# Side-chain preferences of a minibinder against a hemerythrin-like protein

The binder covers a surface formed by the N-terminal segment and neighbouring helices of a hemerythrin-like metal-binding protein from Magnetobacterium. Hydrophobic side chains lie beside polar and charged ones on this surface, which the 94-residue minibinder meets with its first two helices. All structures and effects on binding described here are computed rather than measured.

Target sequence: MPFIVWNDNIGLGIKEIDDQHKVLIDIINNLFDAMSAKRANEILGGIFKELIDYTRYHFSAEEGLMESYKYPEIAQHKSEHEKLTTQVLDLQEQFLQGKVMVDAKLMNFLRDWLIDHIHTSDKKIWRFLNA

Starting binder sequence: SKYLKKLAQRLSELIIMLAEVLHELEEEAENGDEDIKKLAEELEKFLEAFVKKLSDFDVIYYNVENEEDYKKGLKFAKEMFSEADKMIKKLAAN

Here is the predicted structure of the unmutated complex.
């Protein structure tokens, strides 16, 4: 069963970006399934790396979109992307050092990390495009 | 609102806990116990609906603009906690 489900209300109406948000949701759900099945740390770490790699790809694509539409708050949004990227990179480092486990606390953090960004910062892009 | 977001976090923690129970029930159901299999199926259906409700709750609390929106969000969350409590009590009885 999925840990996070797509809600049409968070769609930006831009297929490429909406599909990428769905991929991020799928990767987090895969990590949740692997944690729930008590898979080995090597498998959990691989999925975590996949999440980080895809996040970098997605933020770059989103920033390119903001540039093409001349989105006025692009500097603030890029700053948010840098903060979010730093947070998950720090968590990955701590995981590799054995200081953090893939557990309920980490999963809840990743849910908030993704969902909060989409509902707040990304929603402002939607409002700009539909103004 | 910060308080409604904290309620969403608590509901998410309940989902995680119940999903771990579901996984254990599914493993036990492989032993052929029909009562355990039925309970696992019921919990799975509950969780699928509950996760969708949490997604709806996210939309509600991110769009609170006034006291009426806040009260609707609070009622929605209270109903979700009540539903989870009923499922937890059912699991504990088995």

Each design is made from and compared with the reference, the best design so far, initially the starting binder. Residues belong to the binder unless attributed to the target.

## The hydrophobic patch and its polar border

In I15Q+A19L+L54F, the original Ile15 grazes target Met1 and Phe3, Ala19 lies against target Phe32, and Leu54 against target Arg111. The variant's affinity is estimated to be lower than the reference's. Gln15 hydrogen-bonds to the target's Phe3 backbone and Leu19 extends its packing, but Gln9 and Asp56 lose hydrogen bonds, possibly because added bulk shifts the helices.

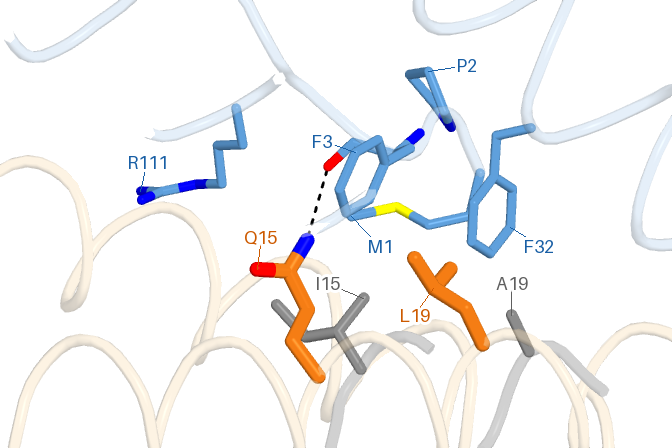
A19L and I15Q are shown near target Met1, Phe3 and Phe32, with old side chains gray, new ones orange and target residues blue. Each close-up shows one of several predicted models, with close polar atoms joined by dashes; the discussion ignores those that don't recur across predictions.

E20V+V51W+S55N replaces Glu20, which lacks a steady partner, and two helix 2 residues: Val51, resting on target Val5, and Ser55, hydrogen-bonded to target Asn7. The substitutions greatly hurt predicted binding. The binder cannot be placed reliably, perhaps because tryptophan crowds the target's N-terminal loop.

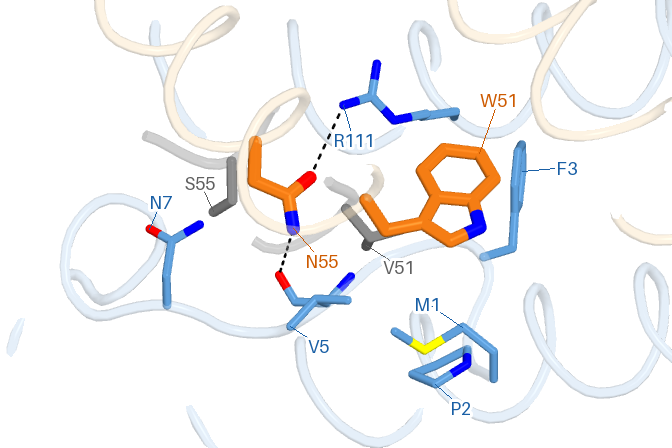
V51W and S55N are shown near target Val5 and Asn7.

E24R+L47I+Y62P alters the unengaged Glu24, Leu47 on target Met1, and Tyr62, which hydrogen-bonds to target Asp116 and lies against target His119 and Thr120. This binder is predicted to engage far less tightly than the reference. No dependable binding geometry emerges; proline removes the aromatic ring and probably distorts helix 2.

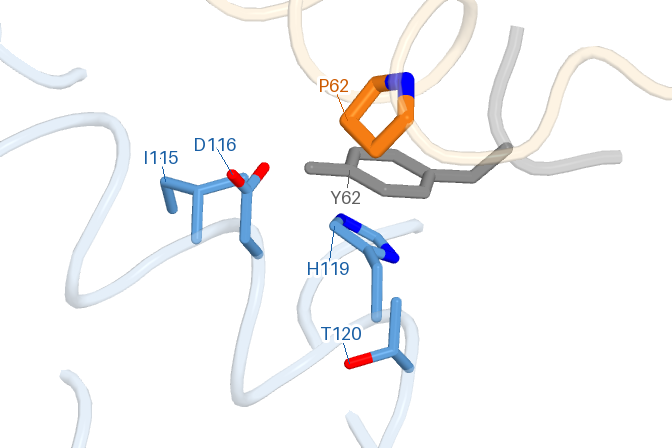
Y62P is shown near target Asp116, His119 and Thr120.

Q9L+S12L+I16V changes helix 1, where Gln9 and Ser12 hydrogen-bond to target Asp112 and Asn108, respectively, and Ile16 sits among target Phe3, Phe32 and Ala104. Modelled engagement is sharply reduced. Val16 keeps those neighbours and Leu12 adds packing, but leucine side chains cannot hydrogen-bond, which may leave polar target groups unsatisfied.

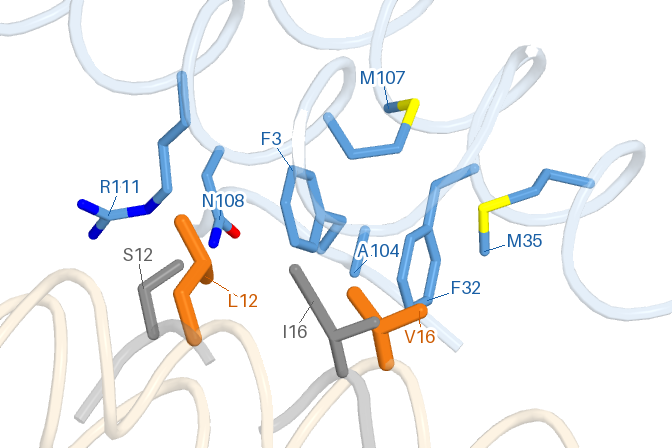
I16V and S12L are shown near target Phe3, Phe32 and Asn108.

I15W+D58Q+V59Q replaces the lightly engaged Ile15, Asp58, salt-bridged to target Arg111, and Val59, against target Asn9. The computed outcome is negative for binding. Trp15 spreads over target Met1, Phe3 and Phe32, but the salt bridge disappears, along with packing by Ala19 and Leu54. These losses plausibly outweigh the gain.

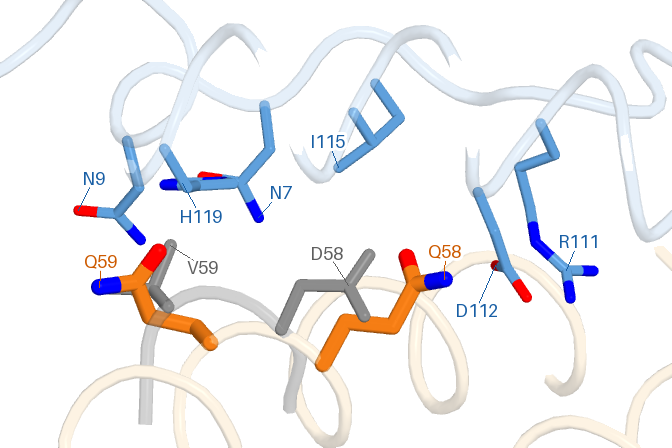
V59Q and D58Q are shown near target Asn9 and Arg111.

S12E+I15V+E24Y+K52F changes Ser12, the partner of target Asn108, and three residues with little or no target contact. Estimated affinity falls far below the reference's. Val15 and Phe52 meet target Phe3 and Val5, respectively. Glu12 pairs with target Arg111 but also approaches target Asp112, suggesting a cost from charge repulsion.

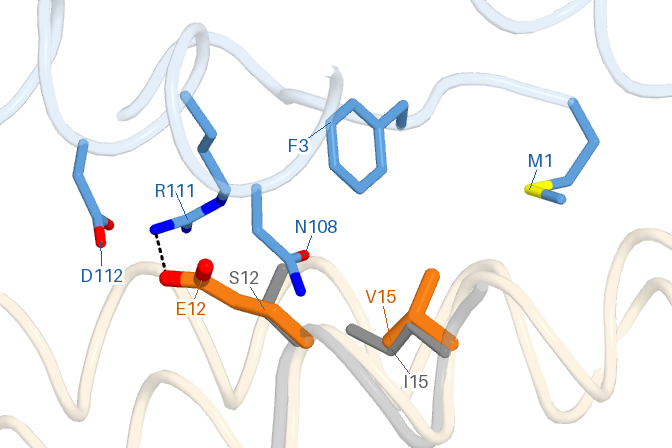
S12E and I15V are shown near target Phe3, Arg111 and Asp112.

I15E+H23L+L54Q+S55Y replaces residues beside target Phe3, Ser36, Arg111 and Asn7, respectively. Predicted binding suffers severely. With the binder's placement uncertain, contacts offer no explanation, although a charge beside target Phe3 and a bulky ring replacing Ser55 are plausible liabilities.

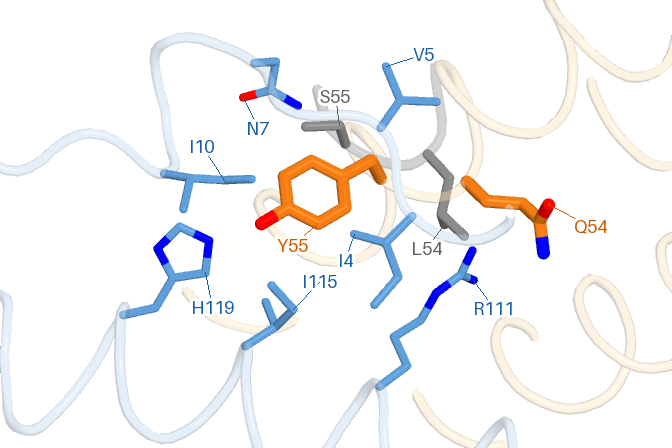
S55Y and L54Q are shown near target Asn7 and Arg111.

V51M+L54T+Y62N alters the helix 2 residues lying on target Val5, Arg111 and the patch around His119. This binder is expected to hold the target much less tightly. No reliable complex is obtained, possibly because threonine and asparagine supply less packing surface and favor helices less.

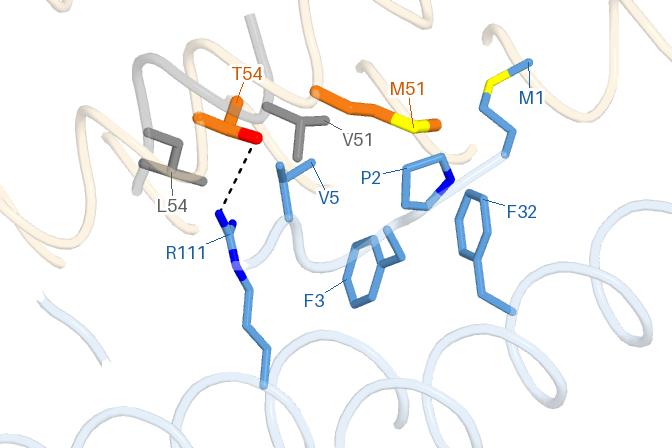
V51M and L54T are shown near target Val5 and Arg111.

## Helix 1 and the facing target helices

Q9R+I16M+E44K+Y61R changes Gln9 at target Asp112, Ile16 in the hydrophobic patch, and the unengaged Glu44 and Tyr61. Predicted engagement is reduced. Arg9 forms a salt bridge with target Asp112 and Met16 reaches target Met107, but Arg61 approaches target Arg111. That repulsion or a poorer fit of methionine may be responsible.

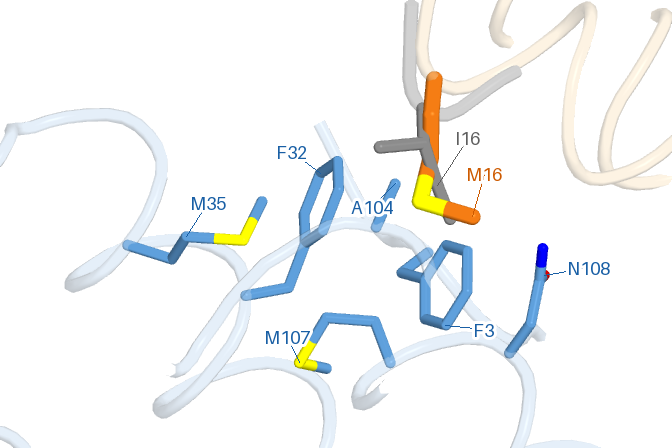
I16M is shown near target Phe3, Phe32 and Met107.

In E13S+H23Y+E30K, the original Glu13 only brushes target Asn108, His23 rests on target Ser36, and Glu30 has no steady partner. The computed outcome is positive for binding, and this design becomes the reference. Ser13 hydrogen-bonds to target Asn108, the larger Tyr23 ring covers target Ser36 and Ala37, and Lys30 remains unengaged. Either new contact could contribute.

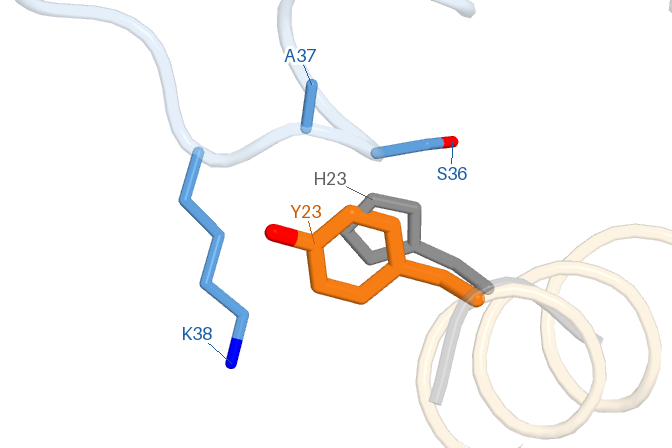
H23Y is shown near target Ser36 and Ala37.

E20I+E24D+D56N replaces two glutamates without steady contacts and Asp56, hydrogen-bonded to target Asn7. Estimated affinity is close to that of the reference, which is retained. Ile20 meets target Met35, Asp24 pairs with target Lys38, and Asn56 preserves the hydrogen bond. The contacts do not explain the lack of gain.

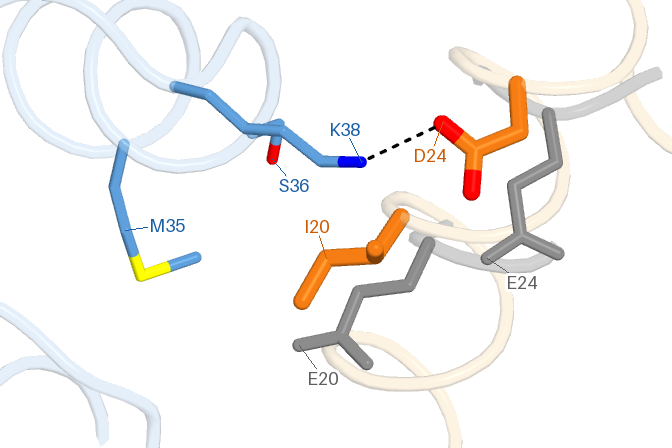
E20I and E24D are shown near target Met35 and Lys38.

Q9R+A19G+E20I+E24D combines the same glutamate substitutions with changes to Gln9, now only grazing target Asn108 and Asp112, and Ala19 on target Phe32. The combination helps predicted binding and becomes the reference. Arg9 forms a salt bridge with target Asp112, the Ile20 and Asp24 contacts recur, Gly19 contributes little contact, and Val51 gains target Ile4. Comparison with the preceding design suggests a role for Arg9 or Gly19, although that design also differs at position 56.

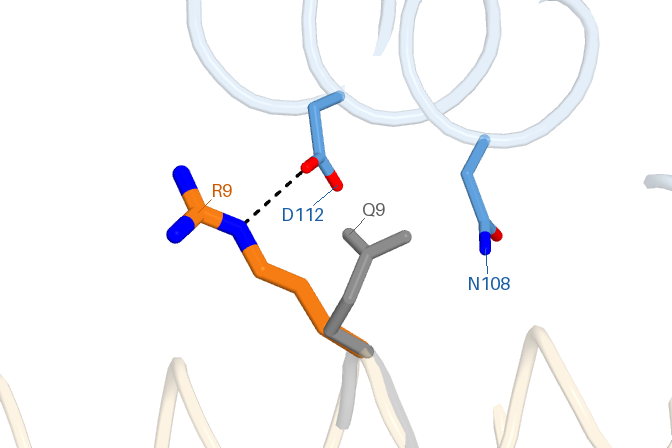
Q9R is shown near target Asn108 and Asp112.

R9H+S13D+I20Q+Y62F alters the partners of target Asp112, Asn108, Met35 and Asp116, respectively. This binder is predicted to engage less tightly. Asp13 retains a hydrogen bond, but His9 trades a salt bridge for one, Gln20 largely loses its packing, and Phe62 lacks the hydroxyl that bonds to target Asp116. Several small losses probably accumulate.

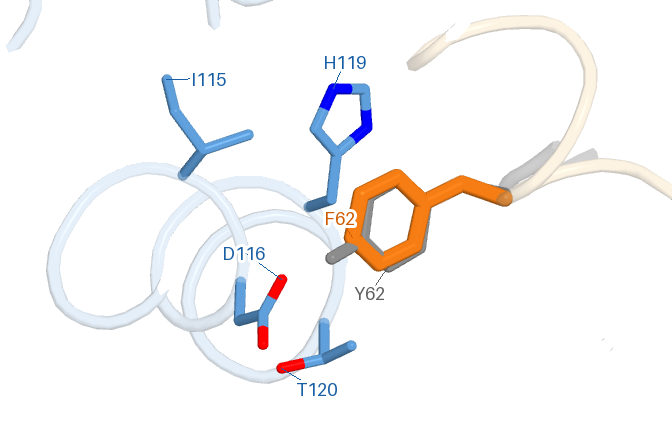
Y62F is shown near target Asp116, His119 and Thr120.

I16M+I20E+L54F changes Ile16, whose neighbours now include target Met107 and Asn108, Ile20 on target Met35, and Leu54 on target Arg111. Modelled engagement drops steeply. Met16 and Phe54 keep the same partners, while Glu20 leaves target Met35 for Ser36. Lost hydrophobic contact may matter, as may shape, since I16M and L54F each also occur in an earlier unfavorable design.

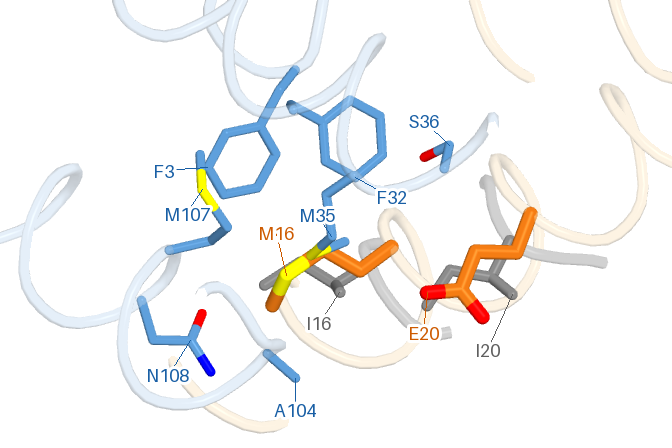
I16M and I20E are shown near target Phe32, Met35 and Ser36.

## The target's N-terminal segment and the interface edges

S13A+I16V+G19F+L47W replaces Ser13 at target Asn108, the central Ile16, Gly19 near target Phe32, and Leu47 on target Met1. The computed outcome is strongly negative. Both new rings reach target Met1 and Phe32, but the Ser13 hydrogen bond vanishes, Val16 misses target Met107 and Asn108, and Ile20 loses target Met35. The rings may prop the surfaces apart.

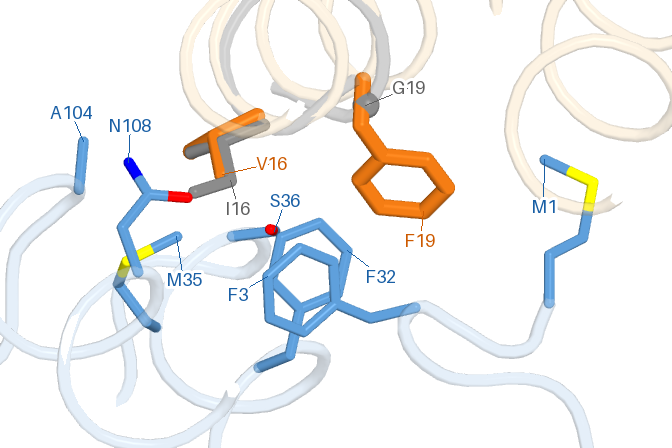
I16V and G19F are shown near target Met1, Phe3 and Phe32.

I15V+Y23L+L47I+V51T alters Ile15 on target Phe3, Tyr23 on target Ser36 and Ala37, Leu47 on target Met1, and Val51 on target Ile4 and Val5. Affinity is estimated to be far lower. Leu23 and Ile47 keep their partners, but Val15 and Thr51 make only glancing contact and Asp24 loses its salt bridge. Shorter or more polar side chains appear to cover the target loop poorly.

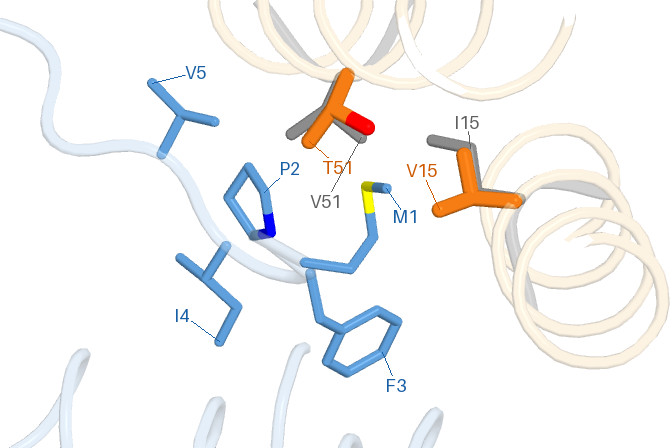
V51T and I15V are shown near target Phe3, Ile4 and Val5.

R9K+G19F+V51S+V59E changes residues facing target Asp112, Phe32, Val5 and Asn9, respectively. These substitutions markedly hurt predicted binding. Lys9 preserves the salt bridge, Phe19 adds packing and Glu59 hydrogen-bonds to target His119, while Ser51 scarcely reaches the loop. Loss of Val51 packing or bulk at position 19 may dominate.

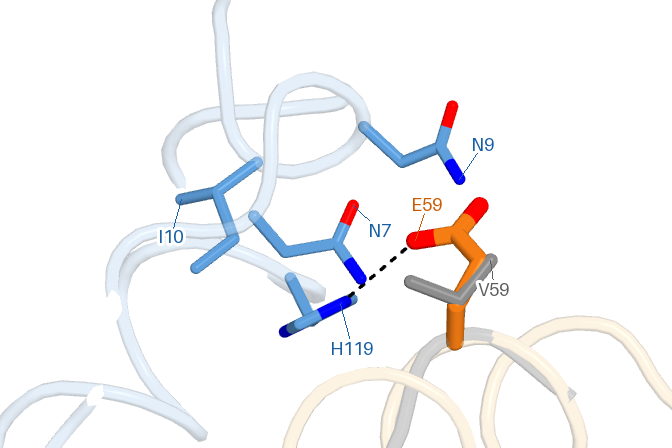
V59E is shown near target Asn9 and His119.

Y23F+L47F+D58E replaces Tyr23 on target Ser36 and Ala37, Leu47 on target Met1, and Asp58 at target Arg111 and Ile115. This binder is predicted to engage about as tightly as the reference, which is retained. Both phenylalanines keep the existing partners and Glu58 keeps the salt bridge, suggesting that similar chemistry suffices here.

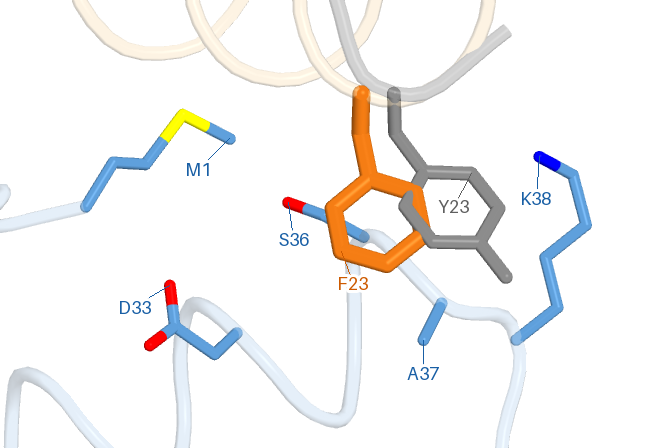
Y23F is shown near target Ser36 and Ala37.

G19Y+Y23F+K52Q+Y62H changes Gly19 and Lys52, which skim target Phe32 and Val5, and the tyrosines at target Ser36 and Asp116. Predicted engagement is reduced. Tyr19 hydrogen-bonds to the target's Pro2 backbone, and His62 keeps its hydrogen bond with less packing. Ile20 and Asp24 lose their partners, suggesting that a ring at position 19 displaces helix 1.

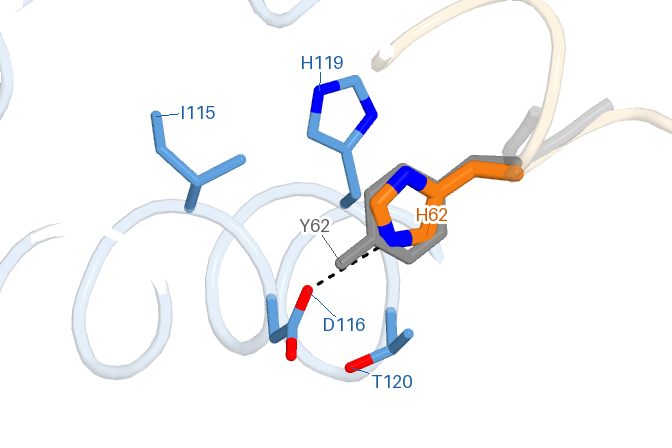
Y62H is shown near target Asp116 and His119.

## The whole interface

The best design overall carries Q9R+E13S+A19G+E20I+H23Y+E24D+E30K. Its interface is modelled with confidence, and it is predicted to bind better than the starting binder.

Final binder sequence: SKYLKKLARRLSSLIIMLGIVLYDLEEEAKNGDEDIKKLAEELEKFLEAFVKKLSDFDVIYYNVENEEDYKKGLKFAKEMFSEADKMIKKLAAN

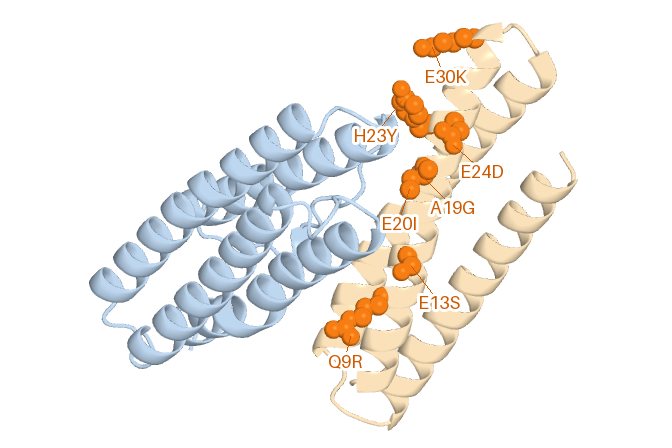
The final complex is shown with the target pale blue, the binder pale orange and the substituted side chains as orange spheres.

Because every design combines substitutions, preferences at single positions remain inferences. The predictions favor a hydrophobic centre of moderately sized side chains: Ile16 among target Phe3, Phe32, Ala104 and Met107, Ile20 on target Met35, and Ile15, Leu47 and Val51 along the target's N-terminal loop. They also favor a small residue at 19, an aromatic ring at 23 and leucine at 54.

Around this centre, they favor complementary charges, with Lys5, Arg9, Asp24 and an acidic residue at 58 facing target Asp116, Asp112, Lys38 and Arg111, respectively. Ser12 and Ser13 hydrogen-bond to target Asn108, Ser55 and Asp56 to target Asn7, and Tyr62 offers both a ring and a hydroxyl at target Asp116. The predictions disfavor bulk at 19, replacement of Ile16, Val51 or Tyr62, and like charges placed beside target Arg111 or Asp112, even in designs that gain contacts elsewhere.